# A minibinder for a Scleractinia AAA+ ATPase domain-containing protein

Target sequence: MFKCVEPGFSFKSPSNILIVGPTSCGKTTFLHHLLSENLDLFDERPPRVHYCYGSWQNKFDDMQRHGIEFFKGVPTHDDLTTWFGDKRGGILVLDDLMSEGGYDREILNLFTQYSHHMNVTVCYLCQDMFPQGKYAKTISWNTQYIIAFKNPRDKVALRTLLLQIYPTKWLPVMDIYNACTDRPYGYLLFDVHPASRDSTRLLSHLLRHEGCVRCYREK

Starting binder sequence: GMTPEEKKQDKQDLAKRLEKLQRNMREVKREQKEVRARGGGGEDEEELKDLEEEFAWLANQFQLTMILYAALDPDSEYLKEQKEWLARIQQ

Here is the predicted structure of the unmutated complex.
Amino acid sequence: MFKCVEPGFSFKSPSNILIVGPTSCGKTTFLHHLLSENLDLFDERPPRVHYCYGSWQNKFDDMQRHGIEFFKGVPTHDDLTTWFGDKRGGILVLDDLMSEGGYDREILNLFTQYSHHMNVTVCYLCQDMFPQGKYAKTISWNTQYIIAFKNPRDKVALRTLLLQIYPTKWLPVMDIYNACTDRPYGYLLFDVHPASRDSTRLLSHLLRHEGCVRCYREK
Amino acid sequence: GMTPEEKKQDKQDLAKRLEKLQRNMREVKREQKEVRARGGGGEDEEELKDLEEEFAWLANQFQLTMILYAALDPDSEYLKEQKEWLARIQQ
């Protein structure tokens, strides 16, 4: 049995954030709000945002006005060195690039290393919880925050994640997920950061316009 | 409860995922064989370690998916076959 409380929340920087859901589920709308209006949600405000994308979206026009630097395609090592080589960190967004040809395994490991050594938070946007098999392990093992939107086409992947995190309580957590994602553009955050308390791992309403952060903890 | 139609669809979805995981695990085994055939040094040892971790992750995903299947049909012959398959590929 779970209950809803209202704690404070910050993303612990640097970290890797996985944002999962089908096209038009609200992923880009969430990032628009997060990166344009809610950068103080990070425990250390990121000094820069680089957004790597496959296809341009109308929302990107307003995001550019807020100082987000857009880059079409997969960044090279030289691009990353140009952007983050001063080691002051920031946010790197990878918008659904992995499903269009994937990344080289070495590039994915480099992104993970940047999170540890360069103070770079990496946001991966994917349509499926388990993208192409070769890279799913690297993303899954190095992700501290999973933001899951409604996905009517893939109900199995979420259930395996819930079973892994909550071996005995995954069904009540599934009910929480369904309630949260029934909202327009609704989502549930799974905080699997090692430093986070077990009682504060399920969150929603993260953005300022959504009101106070909600946490779903066991009674 | 779940209707018989919903249960049937769930079992089909879980089976489809198990088959995808099987293909992925076979591919990792094939890659391991190729790396070992190269007879390399330290870079090949690191690649083999990464492949072993990837295989372990896939096997864990397979086990989790079987647990979900068992919740719907614990005495399934299909499930028994999948357990035996996993045991063999892990040898």

The site includes a mixed aromatic and basic stretch of the target (F130, K134, K137, W141) and a mostly helical patch (V156, R159, T160, L163, W170). Binder helices 1 and 2 reach across both. The binder has 91 residues; here, residues numbered above 100 are the target's and the rest are the binder's.

All structures and binding outcomes here come from prediction rather than experiment. Each design is built from and compared with the reference, the best design so far.

## Helix 1 near V156 and the face of helix 2

The first design combines D10Y with L64E and is predicted to destabilize the complex severely. In the starting binder, D10 on helix 1 forms a salt bridge with R159, while L64 on helix 2 rests against T160, L163 and Q164. The variant cannot be placed reliably. Losing the charge pair and putting a carboxylate beside L163 are both plausible causes.

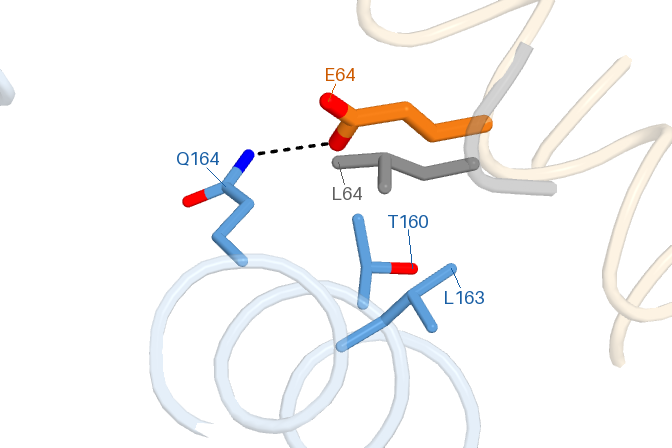
L64E beside T160, L163 and Q164, with the old side chain in gray, the new one in orange and target residues in blue. Throughout, dashed lines are the polar contacts of just the one model drawn; a bond that most other predictions lack is treated as absent in the text.

With L14I, predicted affinity increases greatly, and this design becomes the reference. Leucine on helix 1 sits against V156, whereas isoleucine only grazes V156 and R159, and binder D50 no longer leans on R105. These contacts do not explain the gain.

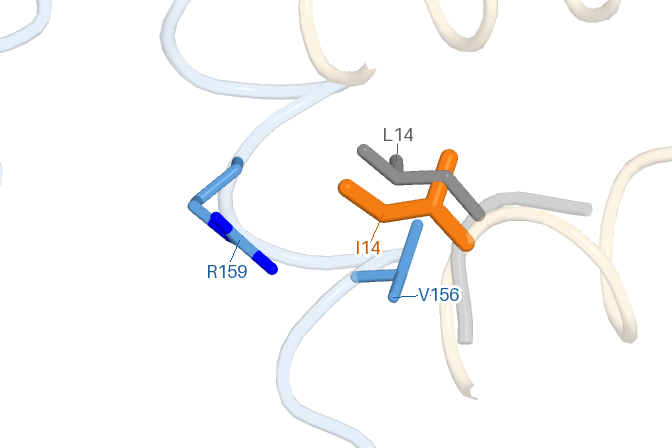
L14I with target V156 and R159.

Shortening the same side chain with I14V is computed to be unfavorable, so I14 stays. Valine settles against V156 but lacks isoleucine's light touch on R159. Since leucine also trails isoleucine, the position seems sensitive to both length and branching.

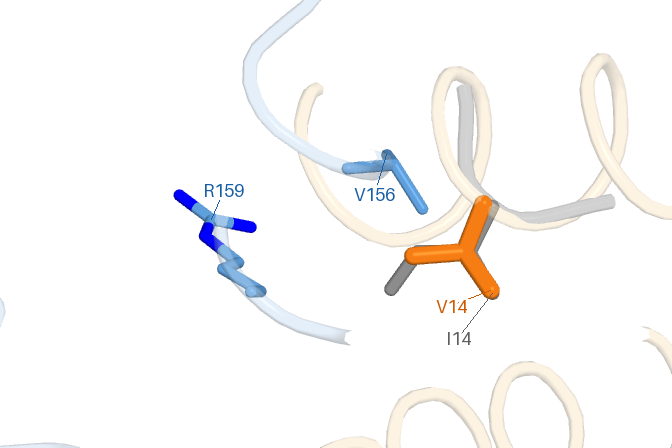
I14V next to target V156 and R159.

The predicted effect of E53S with E54N, both on helix 2, is negative. Serine replaces the E53 salt bridge to K137 with a hydrogen bond. Asparagine stays against K134, as E54 does, and adds a hydrogen bond to its backbone, while binder K20 loses one to Q132. Removing two negative charges beside these lysines may cost more than the neutral contacts return.

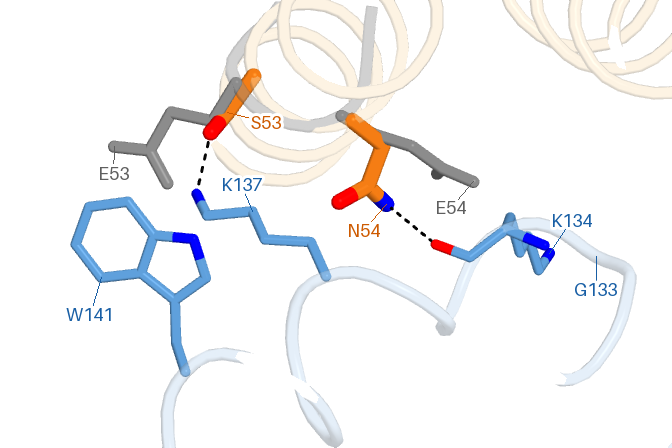
E53S and E54N among target G133, K134, K137 and W141.

## Around R159 and W170

Predicted affinity is far lower for D10T with L68R. In the reference, D10 pairs with R159, and L68 on helix 2 lies against R159 and W170. No dependable binding mode emerges for the variant. It removes an acid and adds a base near the same target arginine, so repulsion may contribute, though neither swap is isolated.

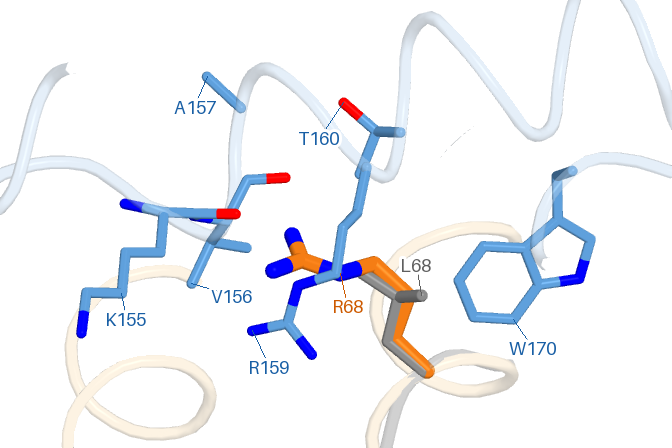
L68R laid onto the earlier design's pose, with target K155, V156, A157, R159, T160 and W170.

D10P together with I14L is computed to be strongly unfavorable. The design gives up the R159 salt bridge and the isoleucine near V156, and its placement is uncertain. Leucine at 14 still allows a defined interface in the starting binder, so proline, which disrupts helical hydrogen bonding, probably adds damage of its own.

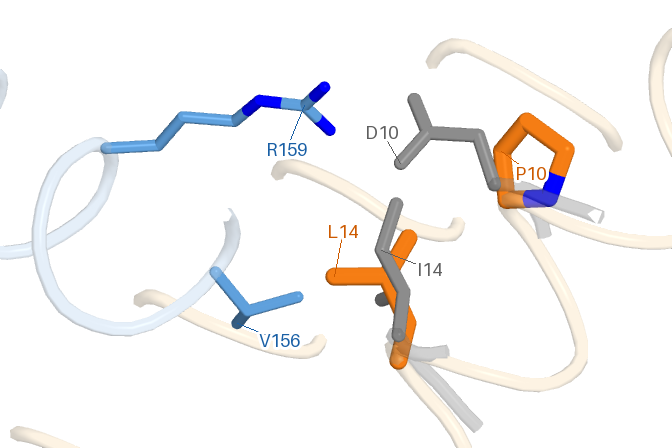
D10P and I14L near target V156 and R159.

When E54D is paired with L68A, predicted affinity decreases sharply. Both swaps shorten contacting side chains, E54 at K134 and L68 at R159 and W170, and the modelled arrangement is too doubtful to read new contacts from. Alanine may leave a gap beside W170, but this design alone cannot divide the blame.

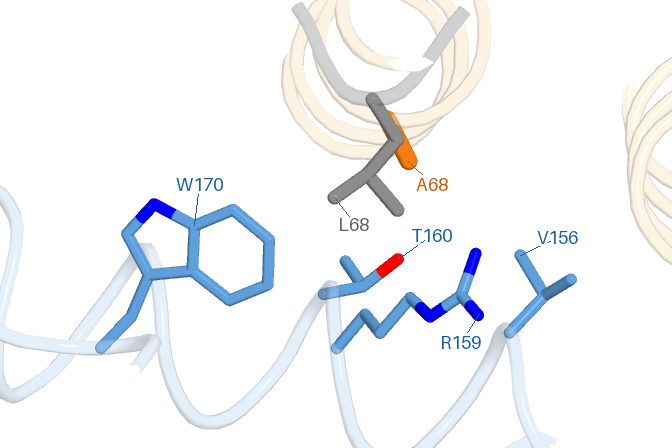
L68A with target V156, R159, T160 and W170.

## F130 and the flanking patches

R17F with Q61N is predicted to stabilize the complex, and both swaps join I14 in the reference. On helix 1, phenylalanine keeps arginine's contacts with V156 and A157 and also reaches F130. On helix 2, asparagine fits against F130 and T160, which glutamine only brushes. An aromatic ring plausibly suits this nonpolar patch, though the gain belongs to the pair. Elsewhere, binder T65 gains a hydrogen bond to T160, E54 meets K137, and K20 moves its hydrogen bond from Q132 to the F130 backbone.

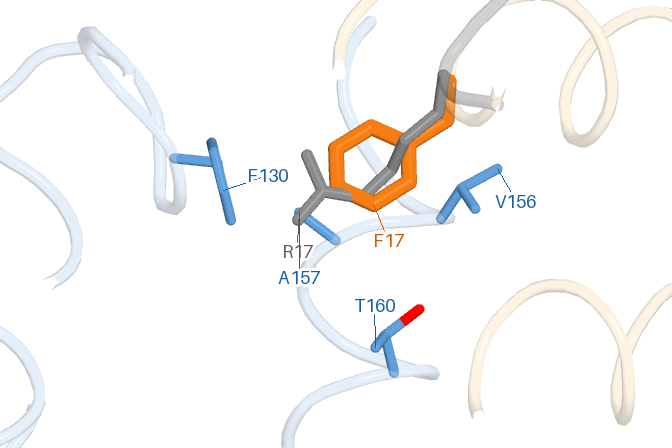
R17F among target F130, V156, A157 and T160.

For F17I with E54Y, the predicted effect is strongly negative. Isoleucine retains V156 but loses F130 and A157. Tyrosine spreads over Q132, G133, K134 and A136 and hydrogen bonds to the G133 backbone, giving up the salt bridge E54 makes with R105 in this reference. Binder K20 also loses its bond to F130, and W57 its contact with S140. Tyrosine's broader footprint apparently cannot offset these losses.

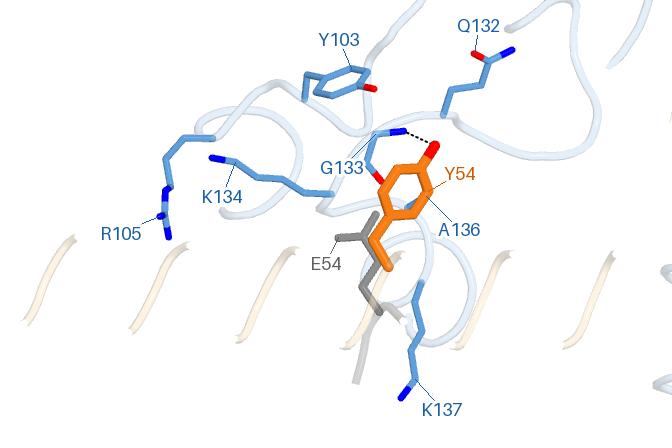
E54Y with target Y103, R105, Q132, G133, K134, A136 and K137.

A design carrying K20D and L68Y has much lower predicted affinity. Aspartate on helix 1 loses lysine's bond to the F130 backbone and finds no lasting partner. Tyrosine keeps leucine's neighbors R159 and W170, adds V156 and hydrogen bonds to R159. The cost could lie in the lost bond, the reversed charge or the bulkier ring.

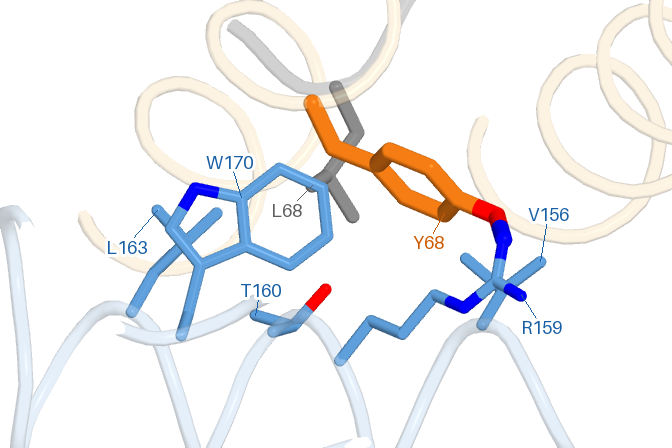
L68Y beside target V156, R159, T160, L163 and W170.

## The basic patch and its neighbors

K20R with E54D leaves predicted affinity about the same, and the reference stands. Arginine preserves the bond to the F130 backbone and adds a salt bridge to D154. Aspartate keeps the R105 salt bridge and exchanges glutamate's close contact with K134 and K137 for a salt bridge to K137. Both swaps conserve charge, and the added pairings bring no clear benefit.

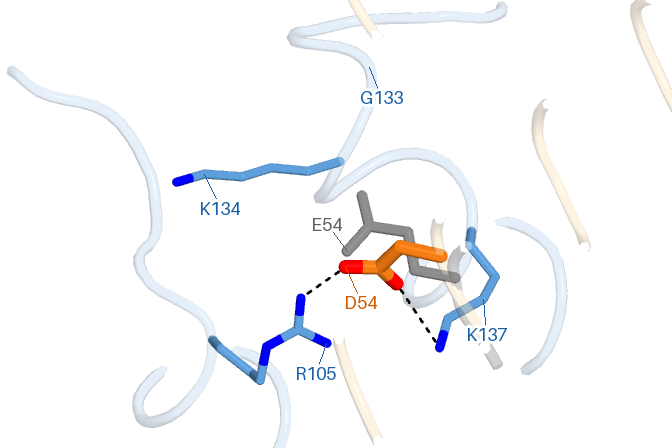
E54D from the paired design, with target R105, G133, K134 and K137.

E54D alone is computed to be roughly neutral and is not carried forward. Aspartate again pairs with R105 and K137, so either acid appears to serve here. This also points to L68A as the likelier problem in the earlier pairing with E54D, although that design has a different background.

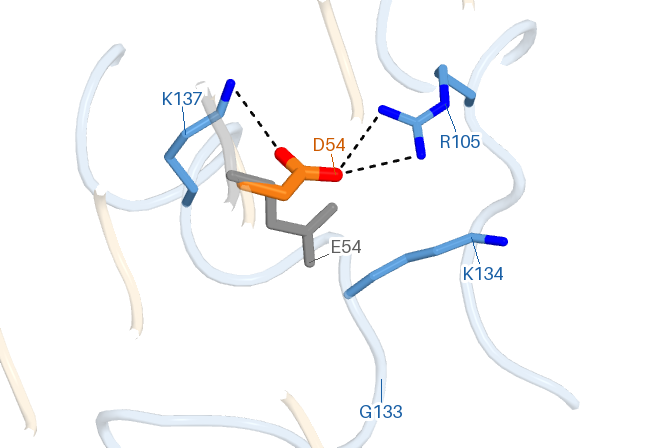
E54D alone, with target R105, G133, K134 and K137.

The single swap F17K is predicted to destabilize the complex greatly. Lysine holds on to V156 but loses F130 and A157, and the binder's K20 bond to F130, E54 contact with K137 and N61 contact with T160 go too. Arginine, isoleucine and lysine at 17 all fall short of covering F130, V156 and A157 together, which suggests that the ring's broad shape matters.

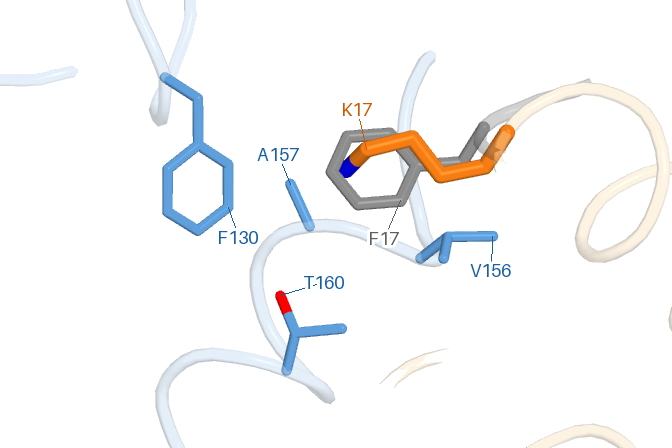
F17K among target F130, V156, A157 and T160.

Predicted affinity decreases with E31W and E53W. On helix 1, W31 lies against G133 and K134, where glutamate only skims R105. W53 stays beside K137 but loses the salt bridge and the W141 contact. Other contacts shift: binder K20 pairs with D128, while N61 and T65 let go of T160. Aromatic bulk may be a poor substitute for negative charge on this basic surface.

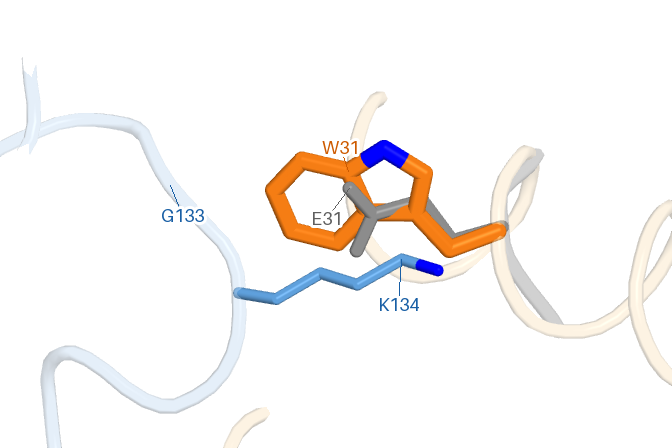
E31W near target G133 and K134, with the old binder laid onto the new pose.

## Along helix 1 and beside W170

D13V with L68W is computed to be highly unfavorable. In the reference, D13 on helix 1 makes only glancing contact with V156, and L68 sits against R159 and W170. The variant has no trustworthy placement. Tryptophan may be too large for that spot, but a cost from losing the aspartate cannot be excluded.

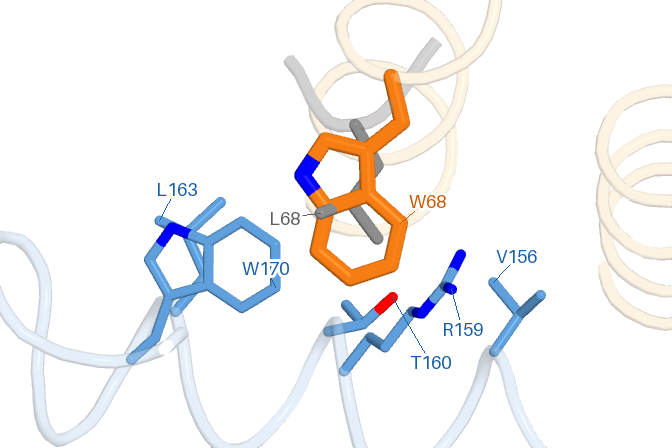
L68W with target V156, R159, T160, L163 and W170.

With K20L and E27R, both on helix 1, predicted affinity is higher, and the design becomes the reference. Leucine trades lysine's backbone hydrogen bond for a light touch on F130. Arginine just reaches G133 and K134, where glutamate has no consistent contact. Binder D13 now rests against K155, and L68 against L163. The swapped residues' faint contacts explain little, so a small resettling of the helices may be responsible.

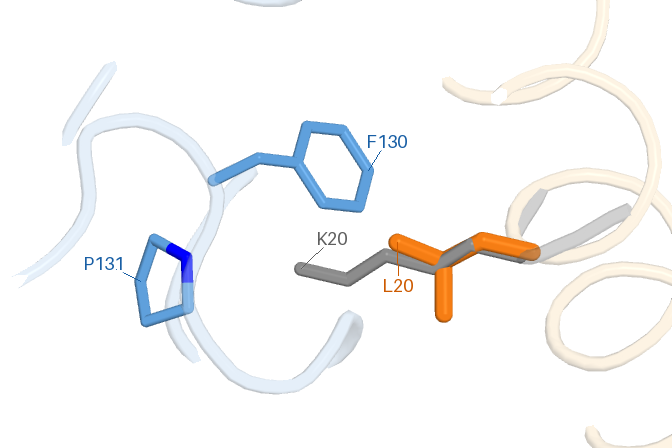
K20L beside target F130 and P131.

## The whole interface

The best design overall carries L14I, R17F, K20L, E27R and Q61N. Its predicted affinity is far higher than the starting binder's, and its interface is modelled with confidence.

Final binder sequence: GMTPEEKKQDKQDIAKFLELLQRNMRRVKREQKEVRARGGGGEDEEELKDLEEEFAWLANNFQLTMILYAALDPDSEYLKEQKEWLARIQQ

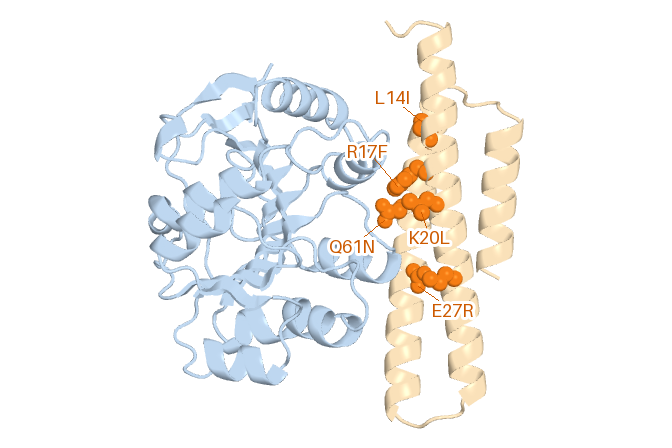
The final complex, with the target in pale blue, the binder in pale orange and side chains that differ from the start as orange spheres.

The predictions favor a nonpolar core on the binder. Single swaps support isoleucine at 14 beside V156 and phenylalanine at 17 across F130, V156 and A157. On helix 2, W57 spans F130, A136, K137, S140 and W141, while L64, I67 and L68 surround L163, with L68 reaching W170. L21 adds contact with F130, and the small polar N61 and T65 meet T160. L21, W57, T65 and I67 are never varied, so their roles rest on modelled contacts alone.

Around that core, the predictions favor acids facing the target's bases: D10 at R159, E53 at K137, and glutamate or aspartate at 54. Leucine at 20 and arginine at 27 are favored as a pair. They argue against lysine at 17 and leucine or valine at 14. On the less direct evidence of paired swaps, they also argue against removing those acids, putting proline at 10 or glutamate at 64, and replacing L68 with a tiny, basic or aromatic side chain.